# Designing a minibinder for the PCI domain of SAC3 family protein B

The target was the PCI domain of SAC3 family protein B from Arabidopsis thaliana. Its binding site was a largely helical surface that mixed hydrophobic and charged side chains.

Target sequence: NIEQMNKTSVELFQMYDDHRKKGITVPTEKEFRGYYALLKLDKHPGYKVEPSELSLDLANMTPEIRQTSEVLFARNVARACRTGNFIAFFRLARKASYLQACLMHAHFSKLRTQALASLHSGLQINQGLPVSDMSNWIGMEEEDIEALLEYHGFSIKVFEEPYMVKNDLFLHADKDYKTKCSKLVHMKK

Starting minibinder, 84 residues: MTEKQKELLAIFAKIVEEDEDITMEEFIKKVRSNPEARKLREELGGGYVTEFGLRFYANYANGELEKYDSDEELIEALESQSDN

This is the structural model for those sequences.
């Protein structure tokens, strides 16, 4: 559970600090700091990622650890979440290592709900977007994206290709559509 | 490549420069309500402007615009990402 994980991370971070007092940087600190940040991206229900815990984690790192590729990657993912930039989030998931992608996968359903809610708020009624673009943007290529779109109240209309079309109501704003596995993540094995 | 796409990029750039912390939802809404963009929406289509704007925002927030040396290169890249 989250409480148990928080206790374990506190003990580990203390170990890193104790070694640093002796002039030793533990080789795995950069990886764990990055992985933990990815695991804890969304601490509040709703659209926005709460940044306070990541800011505290960053302040407790040395500048050298903060500048590692692992920590910078996690910071980029957190920024995408904070701004609602779901396109950047799933681009980062494509570039991620398998373990990084697995940790990000815990957030896919919430991010997809947030992405669709944001589009619904910003699109004009009857405005459509190509389903193929949406599949790319939320990392659901070769998955049943139309079920997700219809679940949230979008209509699918076919012209030269399928389009998702905004209706009056965005459905299930507080209940994410569950998917079983992600092809984006599974392909990294 | 048209001058209309260049005008649209200038509008998008101004929006993000005025609010460095703008979210994607806020950006879409500002583009939709922008009076300078109104003519362009009528000429290019509201769907096109929204799709072009989403791709601009994603590349801007990710820092990827730095790899394009001209508006023409950026426009071509943003449009090619809409493949069917």
């Amino acid at each position: 559970n989250i409480e148990q994980m928080n206790k374990t991370s506190v003990e580990l971070f203390q170990m890193y600090d104790d070694h640093r007092k002796k002039g030793i940087t533990v080789p795995t600190e950069k990886e764990f700091r990055g992985y933990y940040a990815l695991l804890k991206l969304d601490k509040h229900p709703g659209y926005k990622v709460e940044p306070s815990e990541l800011s505290l984690d960053l302040a407790n790192m040395t500048p050298e650890i903060r500048q590692t590729s692992e920590v910078l990657f996690a910071r980029n993912v957190a920024r995408a979440c904070r701004t609602g930039n779901f396109i950047a989030f799933f681009r980062l998931a494509r570039k991620a290592s398998y373990l990084q992608a697995c940790l990000m996968h815990a957030h896919f359903s919430k991010l997809r709900t947030q992405a669709l809610a944001s589009l619904h708020s910003g699109l004009q009624i009857n405005q459509g977007l190509p389903v193929s673009d949406m599949s790319n943007w939320i990392g659901m290529e070769e998955e049943d994206i139309e079920a997700l779109l219809e679940y949230h109240g979008f209509s699918i209309k076919v012209f030269e290709e399928p389009y998702m079309v905004k209706n009056d109501l965005f459905l299930h704003a507080d209940k994410d559509y569950k998917t079983k596995c992600s092809k984006l993540v599974h392909m990294k094995k | 490549m048209t001058e209309k796409q260049k005008e649209l990029l200038a509008i998008f750039a101004k929006i993000v420069e005025e609010d460095e912390d703008i979210t994607m939802e806020e950006f879409i809404k500002k583009v939709r309500s922008n009076p300078e963009a109104r003519k362009l929406r009528e000429e290019l289509g509201g769907g096109y402007v929204t799709e072009f704007g989403l791709r601009f925002y994603a590349n801007y927030a990710n820092g990827e615009l730095e790899k394009y040396d001209s508006d023409e290169e950026l426009i071509e890249a943003l449009e090619s990402q809409s493949d069917n």

Every structure and binding outcome described here was computed, not measured.

The starting binder, the first running best, met the target mainly through two helices. Helix 2 lay against target Thr83, Phe86, Ser118 and Gly122, while helix 4 touched target Ile87, Leu119, Asp133 and Trp137. All replacements were made in the binder.

## 1. R55P

Binder Arg55, in helix 4, formed a salt bridge with target Asp133 and rested against Trp137. Relative to the running best, R55P made the predicted interaction much weaker. The variant could not be placed reliably on the target. Proline lacks a backbone NH, so it probably disturbed the helix besides removing arginine's contacts.

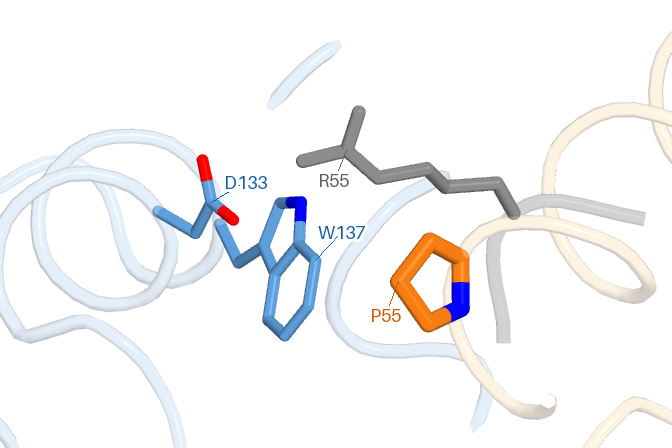
R55P, overlaid on the earlier pose, with the old side chain gray, the new one orange, and target Asp133 and Trp137 blue. Dashes in these pictures mark polar contacts in a single prediction; the text follows the consensus of the predictions, so the two can differ.

## 2. Q81E

Binder Gln81, in the C-terminal loop, only grazed target Arg91 and Asp133. Per the model, Q81E probably lowered affinity greatly. No dependable binding arrangement emerged, and such faint original contacts did not explain the loss.

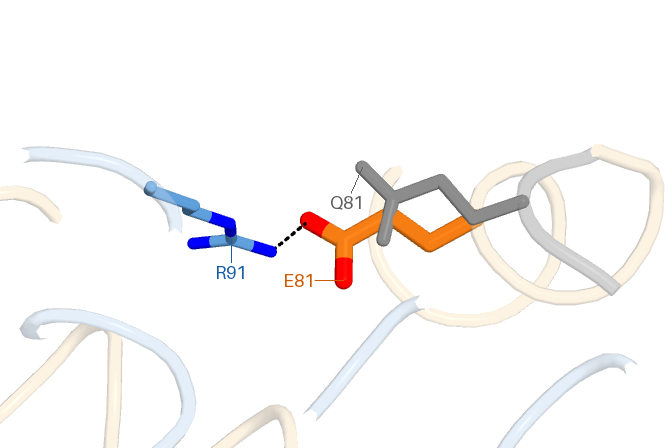
Q81E with target Arg91.

## 3. M24S

Binder Met24, in helix 2, shared a backbone hydrogen bond with target Thr83 and lay against Asn85 and Phe86. The predicted consequence of M24S was greatly weakened binding. The binder's placement became uncertain. Serine offers the same backbone groups, so the likely cause was the loss of methionine's long hydrophobic side chain.

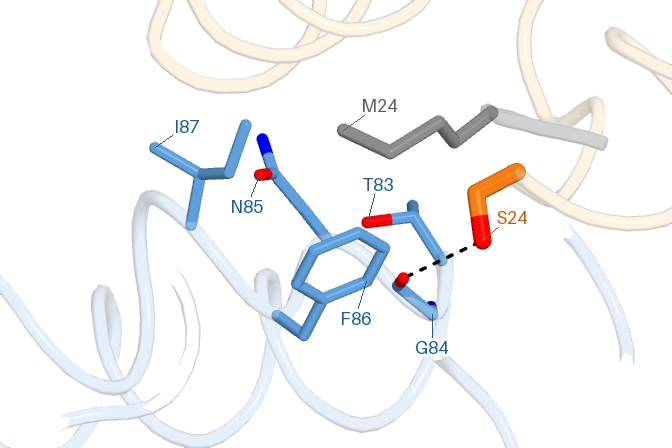
M24S with target residues Thr83 through Ile87.

## 4. A58E and N84R

Binder Ala58, in helix 4, sat against target Ile87, while the binder's terminal Asn84 had no lasting partner. Together, A58E and N84R made the modelled interaction much weaker than that of the running best. The new contacts could not be established. Glutamate may have fitted poorly in alanine's space, but the two effects were not separated.

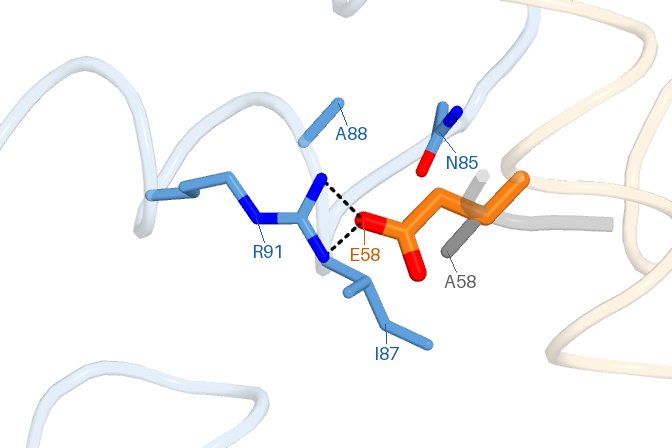
A58E with target Asn85, Ile87, Ala88 and Arg91.

## 5. A58Y

This variant changed only binder Ala58, exchanging the methyl group beside target Ile87 for an aromatic side chain. According to the model, A58Y probably cut affinity sharply. No well-defined complex resulted, plausibly because the ring kept helix 4 from approaching closely.

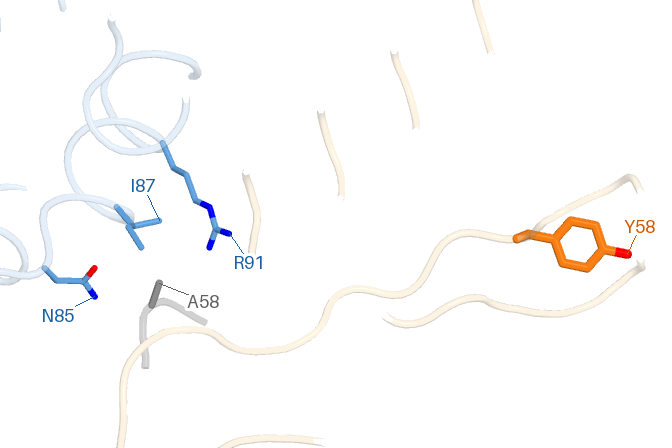
A58Y, overlaid on the earlier pose, with target Asn85, Ile87 and Arg91.

## 6. G47Y and N59Y

In helix 4, binder Gly47 brushed target Gln127, and binder Asn59 brushed target Arg91. The computed consequence of G47Y with N59Y was much weaker binding. The docking was unreliable. Either tyrosine might have crowded the interface, though neither was tested alone.

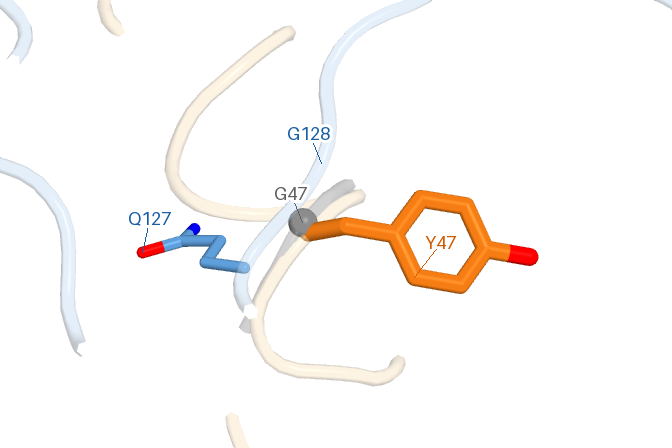
G47Y, overlaid on the earlier pose, with target Gln127 and Gly128.

## 7. M24V and T50S

Binder Met24 touched target Thr83, Asn85 and Phe86. Binder Thr50, in helix 4, leaned on target Leu123 and hydrogen-bonded to Gln127. Compared with the running best, M24V with T50S made the predicted interaction far weaker. No trustworthy orientation was found. Both replacements shortened side chains, suggesting lost packing at one or both positions.

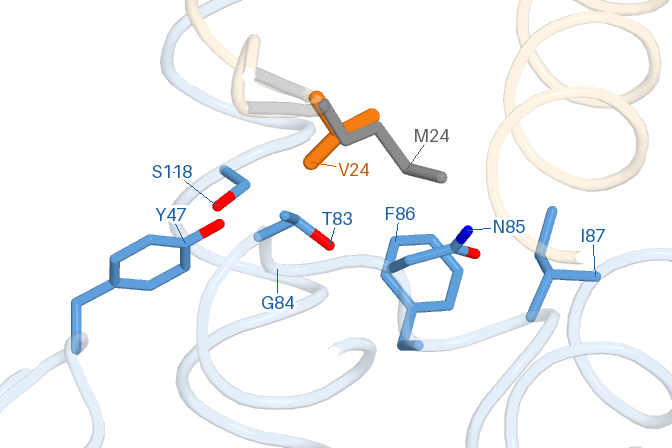
M24V, overlaid on the earlier pose, with target residues including Thr83, Asn85, Phe86 and Ser118.

## 8. E64L

Binder Glu64, in a loop, made marginal contact with target Arg91. Per the model, E64L probably reduced affinity by a wide margin. The complex was too uncertain to interpret. Removing a negative charge near arginine may have mattered, but the contacts alone did not account for so large a drop.

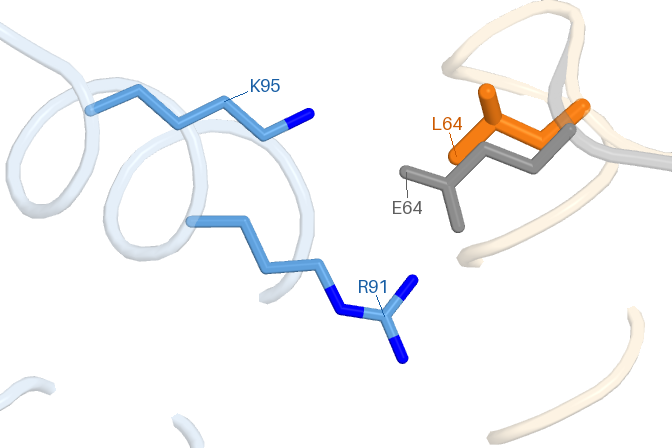
E64L, overlaid on the earlier pose, with target Arg91 and Lys95.

## 9. K29G and N84L

Binder Lys29, in helix 2, just reached target Ser121, and binder Asn84 had no consistent contact. K29G with N84L resulted in weakened predicted binding, so the starting design remained the running best. The variant's position was unresolved. Glycine may have destabilized helix 2, although the terminal leucine could also have contributed.

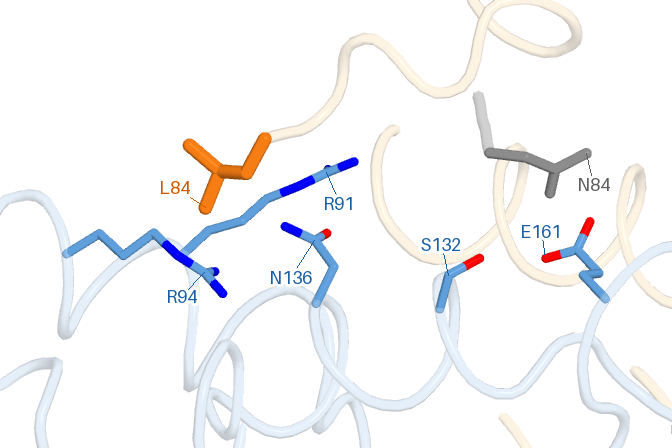
N84L, overlaid on the earlier pose, with target Arg91, Arg94, Ser132, Asn136 and Glu161.

## 10. N62E and Q81E

Binder Asn62, in helix 4, skimmed target Ala88, while binder Gln81 lightly touched target Arg91 and Asp133. Relative to the running best, N62E with Q81E made the predicted interaction much stronger, and both were carried forward.

Binder Glu62 formed a salt bridge with target Arg79 and rested on Ala88, and binder Glu81 paired with target Arg91. Since Q81E alone had fared badly, Glu62 probably secured an arrangement in which Glu81 could find its partner. Whether N62E would have sufficed alone was not tested.

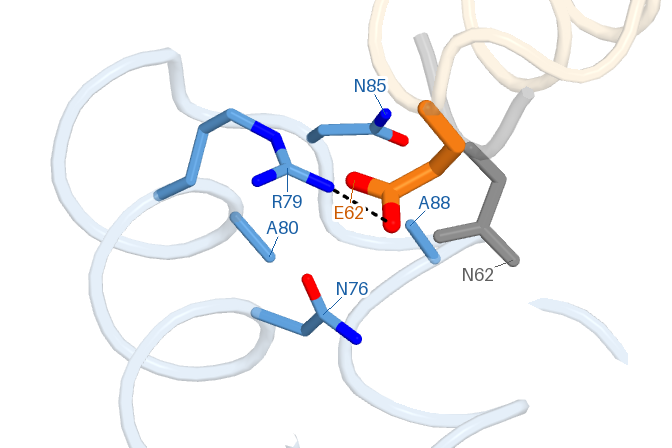
N62E with target Asn76, Arg79, Ala80, Asn85 and Ala88.

## 11. G47K and E62R

Binder Gly47 grazed target Gln127, Gly128 and Leu129, and binder Glu62 engaged target Arg79 and Ala88. The model indicated that G47K with E62R probably lowered affinity greatly.

The binder adopted a different pose. Its Lys47 formed a salt bridge with target Glu160 and a hydrogen bond with Tyr163, while its Arg62 lay against target Ile87 and the like-charged Arg91. Reversing a charge near the target's arginines was a plausible cause, but was not isolated.

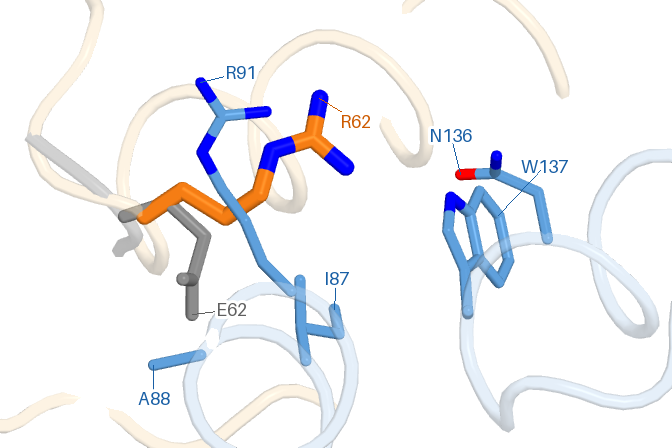
E62R, with the old binder overlaid on the new pose, and target Ile87, Ala88, Arg91, Asn136 and Trp137.

## 12. S82L

Binder Ser82, in the C-terminal loop, had only glancing contact with target Asp133 and Asn136. The modelled consequence of S82L was weakened binding. Leucine found no stable partner, so it may have left hydrophobic surface exposed for no return.

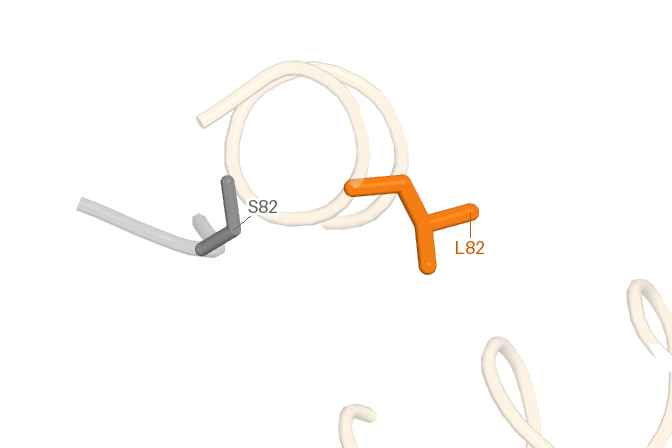
S82L, with the old binder overlaid on the new pose and no target residue close enough to draw.

## 13. I28T and E81D

Binder Ile28, in helix 2, rested on target Ser118 and Gly122, and binder Glu81 paired with target Arg91. Against the running best, I28T with E81D made the computed interaction much weaker.

The pose shifted: binder Thr28 met target Thr8, and binder Asp81 touched target Leu99 and formed a salt bridge with Lys189. Binder Arg32 and Leu54 lost their packing against target Gln124 and Leu119, respectively. Either threonine's polarity or aspartate's shorter reach could have unsettled the fit.

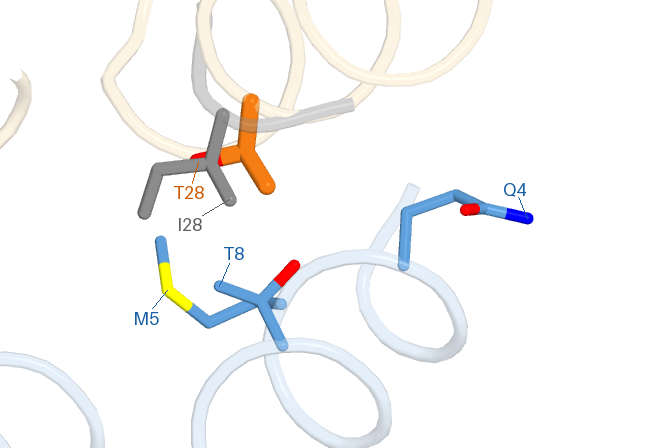
I28T, with the old binder overlaid on the new pose, and target Gln4, Met5 and Thr8.

## 14. I28L

Here binder Ile28, still against target Ser118 and Gly122, became its isomer leucine. Per the model, I28L probably boosted affinity, and this variant became the running best.

Binder Leu28 contacted target Ser118 and Leu119, and binder Leu54 gained contact with target Phe86. Meanwhile, binder Met24 and Tyr57 left target Asn85, and binder Arg32 lost a hydrogen bond to the backbone of target Ser121. Moving the side-chain branch outward apparently improved the hydrophobic fit enough to outweigh those losses.

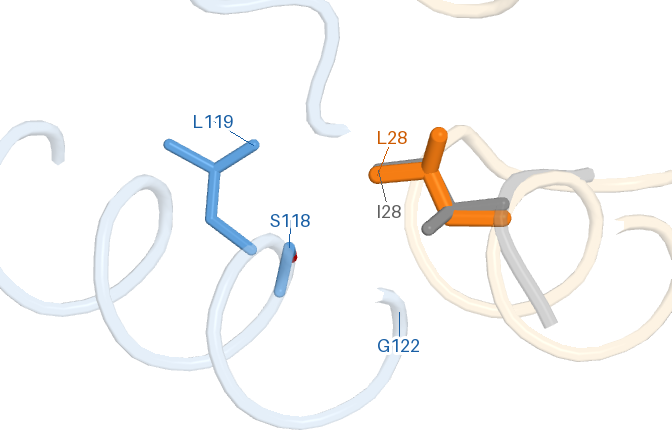
I28L with target Ser118, Leu119 and Gly122.

## 15. E51K and S70T

Binder Glu51, in helix 4, lay on target Trp137 near the like-charged Asp133. Binder Ser70, in a loop, had no regular target contact. The predicted consequence of E51K with S70T was strengthened binding, and both were kept.

Binder Lys51 retained the tryptophan contact and formed a salt bridge with target Asp133, which binder Arg55 gave up. Binder Thr70 gained no partner. Turning repulsion into attraction was the likelier explanation, although neither replacement was tested alone.

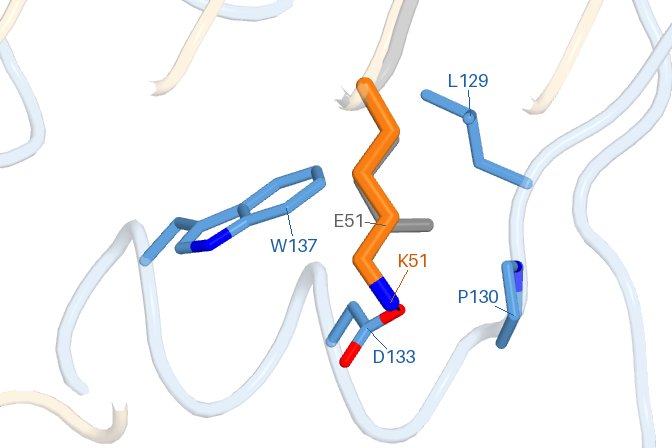
E51K with target Leu129, Pro130, Asp133 and Trp137.

## 16. N84E

The binder's terminal Asn84 now faintly touched target Lys95. Relative to the running best, N84E made the predicted interaction neither clearly stronger nor weaker, and it was not kept. Glutamate made no persistent contact, and binder Asp83 stopped resting against target Arg91. The terminal side chain probably contributed little.

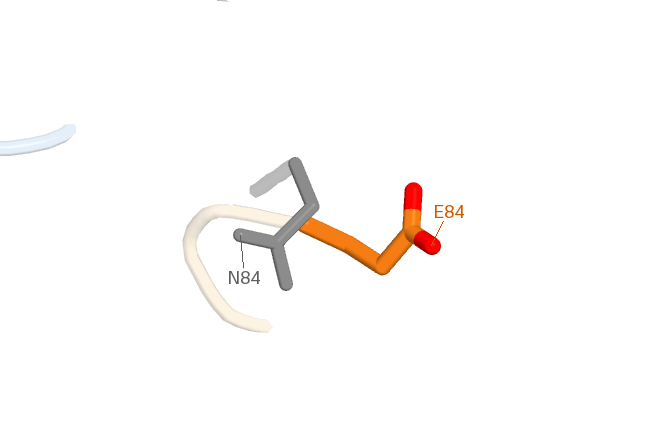
N84E, with no target residue close enough to draw.

## 17. A58L

Binder Ala58 sat against target Ile87, with its backbone hydrogen-bonded to target Asn85. According to the model, A58L probably lowered affinity greatly.

Leucine touched target Ile87, Ala88 and Arg91, and binder Met24 regained target Asn85. However, binder Leu54, Glu62 and Asp83 lost their packing against target Phe86, Ala88 and Arg91, respectively. The extra bulk probably wedged the surfaces apart, consistent with the glutamate and tyrosine variants at this position.

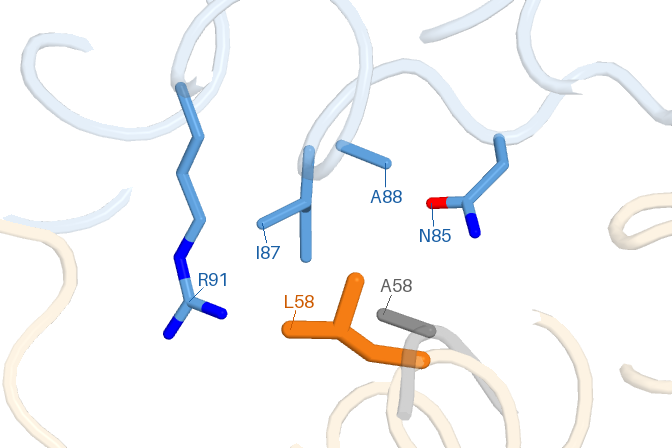
A58L with target Asn85, Ile87, Ala88 and Arg91.

## What this target wanted from a binder

The best design was variant 15, which carried I28L, E51K, N62E, S70T and Q81E. It had a confidently modelled interface and was predicted to bind far better than the start.

Final sequence: MTEKQKELLAIFAKIVEEDEDITMEEFLKKVRSNPEARKLREELGGGYVTKFGLRFYANYAEGELEKYDTDEELIEALESESDN

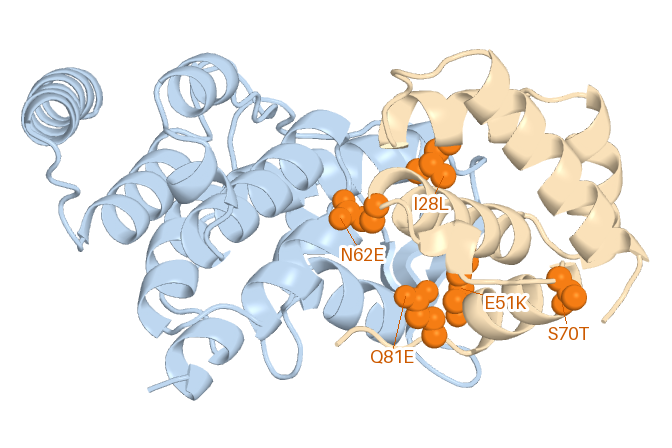
The whole final complex, with the target pale blue, the binder pale orange, and side chains that differ from the start as orange spheres.

The predictions favored a closely fitted hydrophobic center. Binder Met24 lay on target Phe86, binder Leu28 against target Ser118, and binder Leu54 among target Phe86, Leu119 and Trp137. Binder Arg32 and Thr50 added contacts with target Leu123, and binder position 58 did best with a small alanine against target Ile87.

Around that center, they favored complementary charges: binder Glu62 for target Arg79, binder Lys51 for target Asp133, and an acidic tail for target Arg91, whose final partner was binder Asp83. The charge replacements that were kept came in double variants, so their individual worth remained inferred.

The predictions argued against proline at binder position 55, bulk at 58, shorter side chains at 24, and leucine at loop positions 64 and 82. More tentatively, they argued against placing like charges beside target Asp133 or Arg91.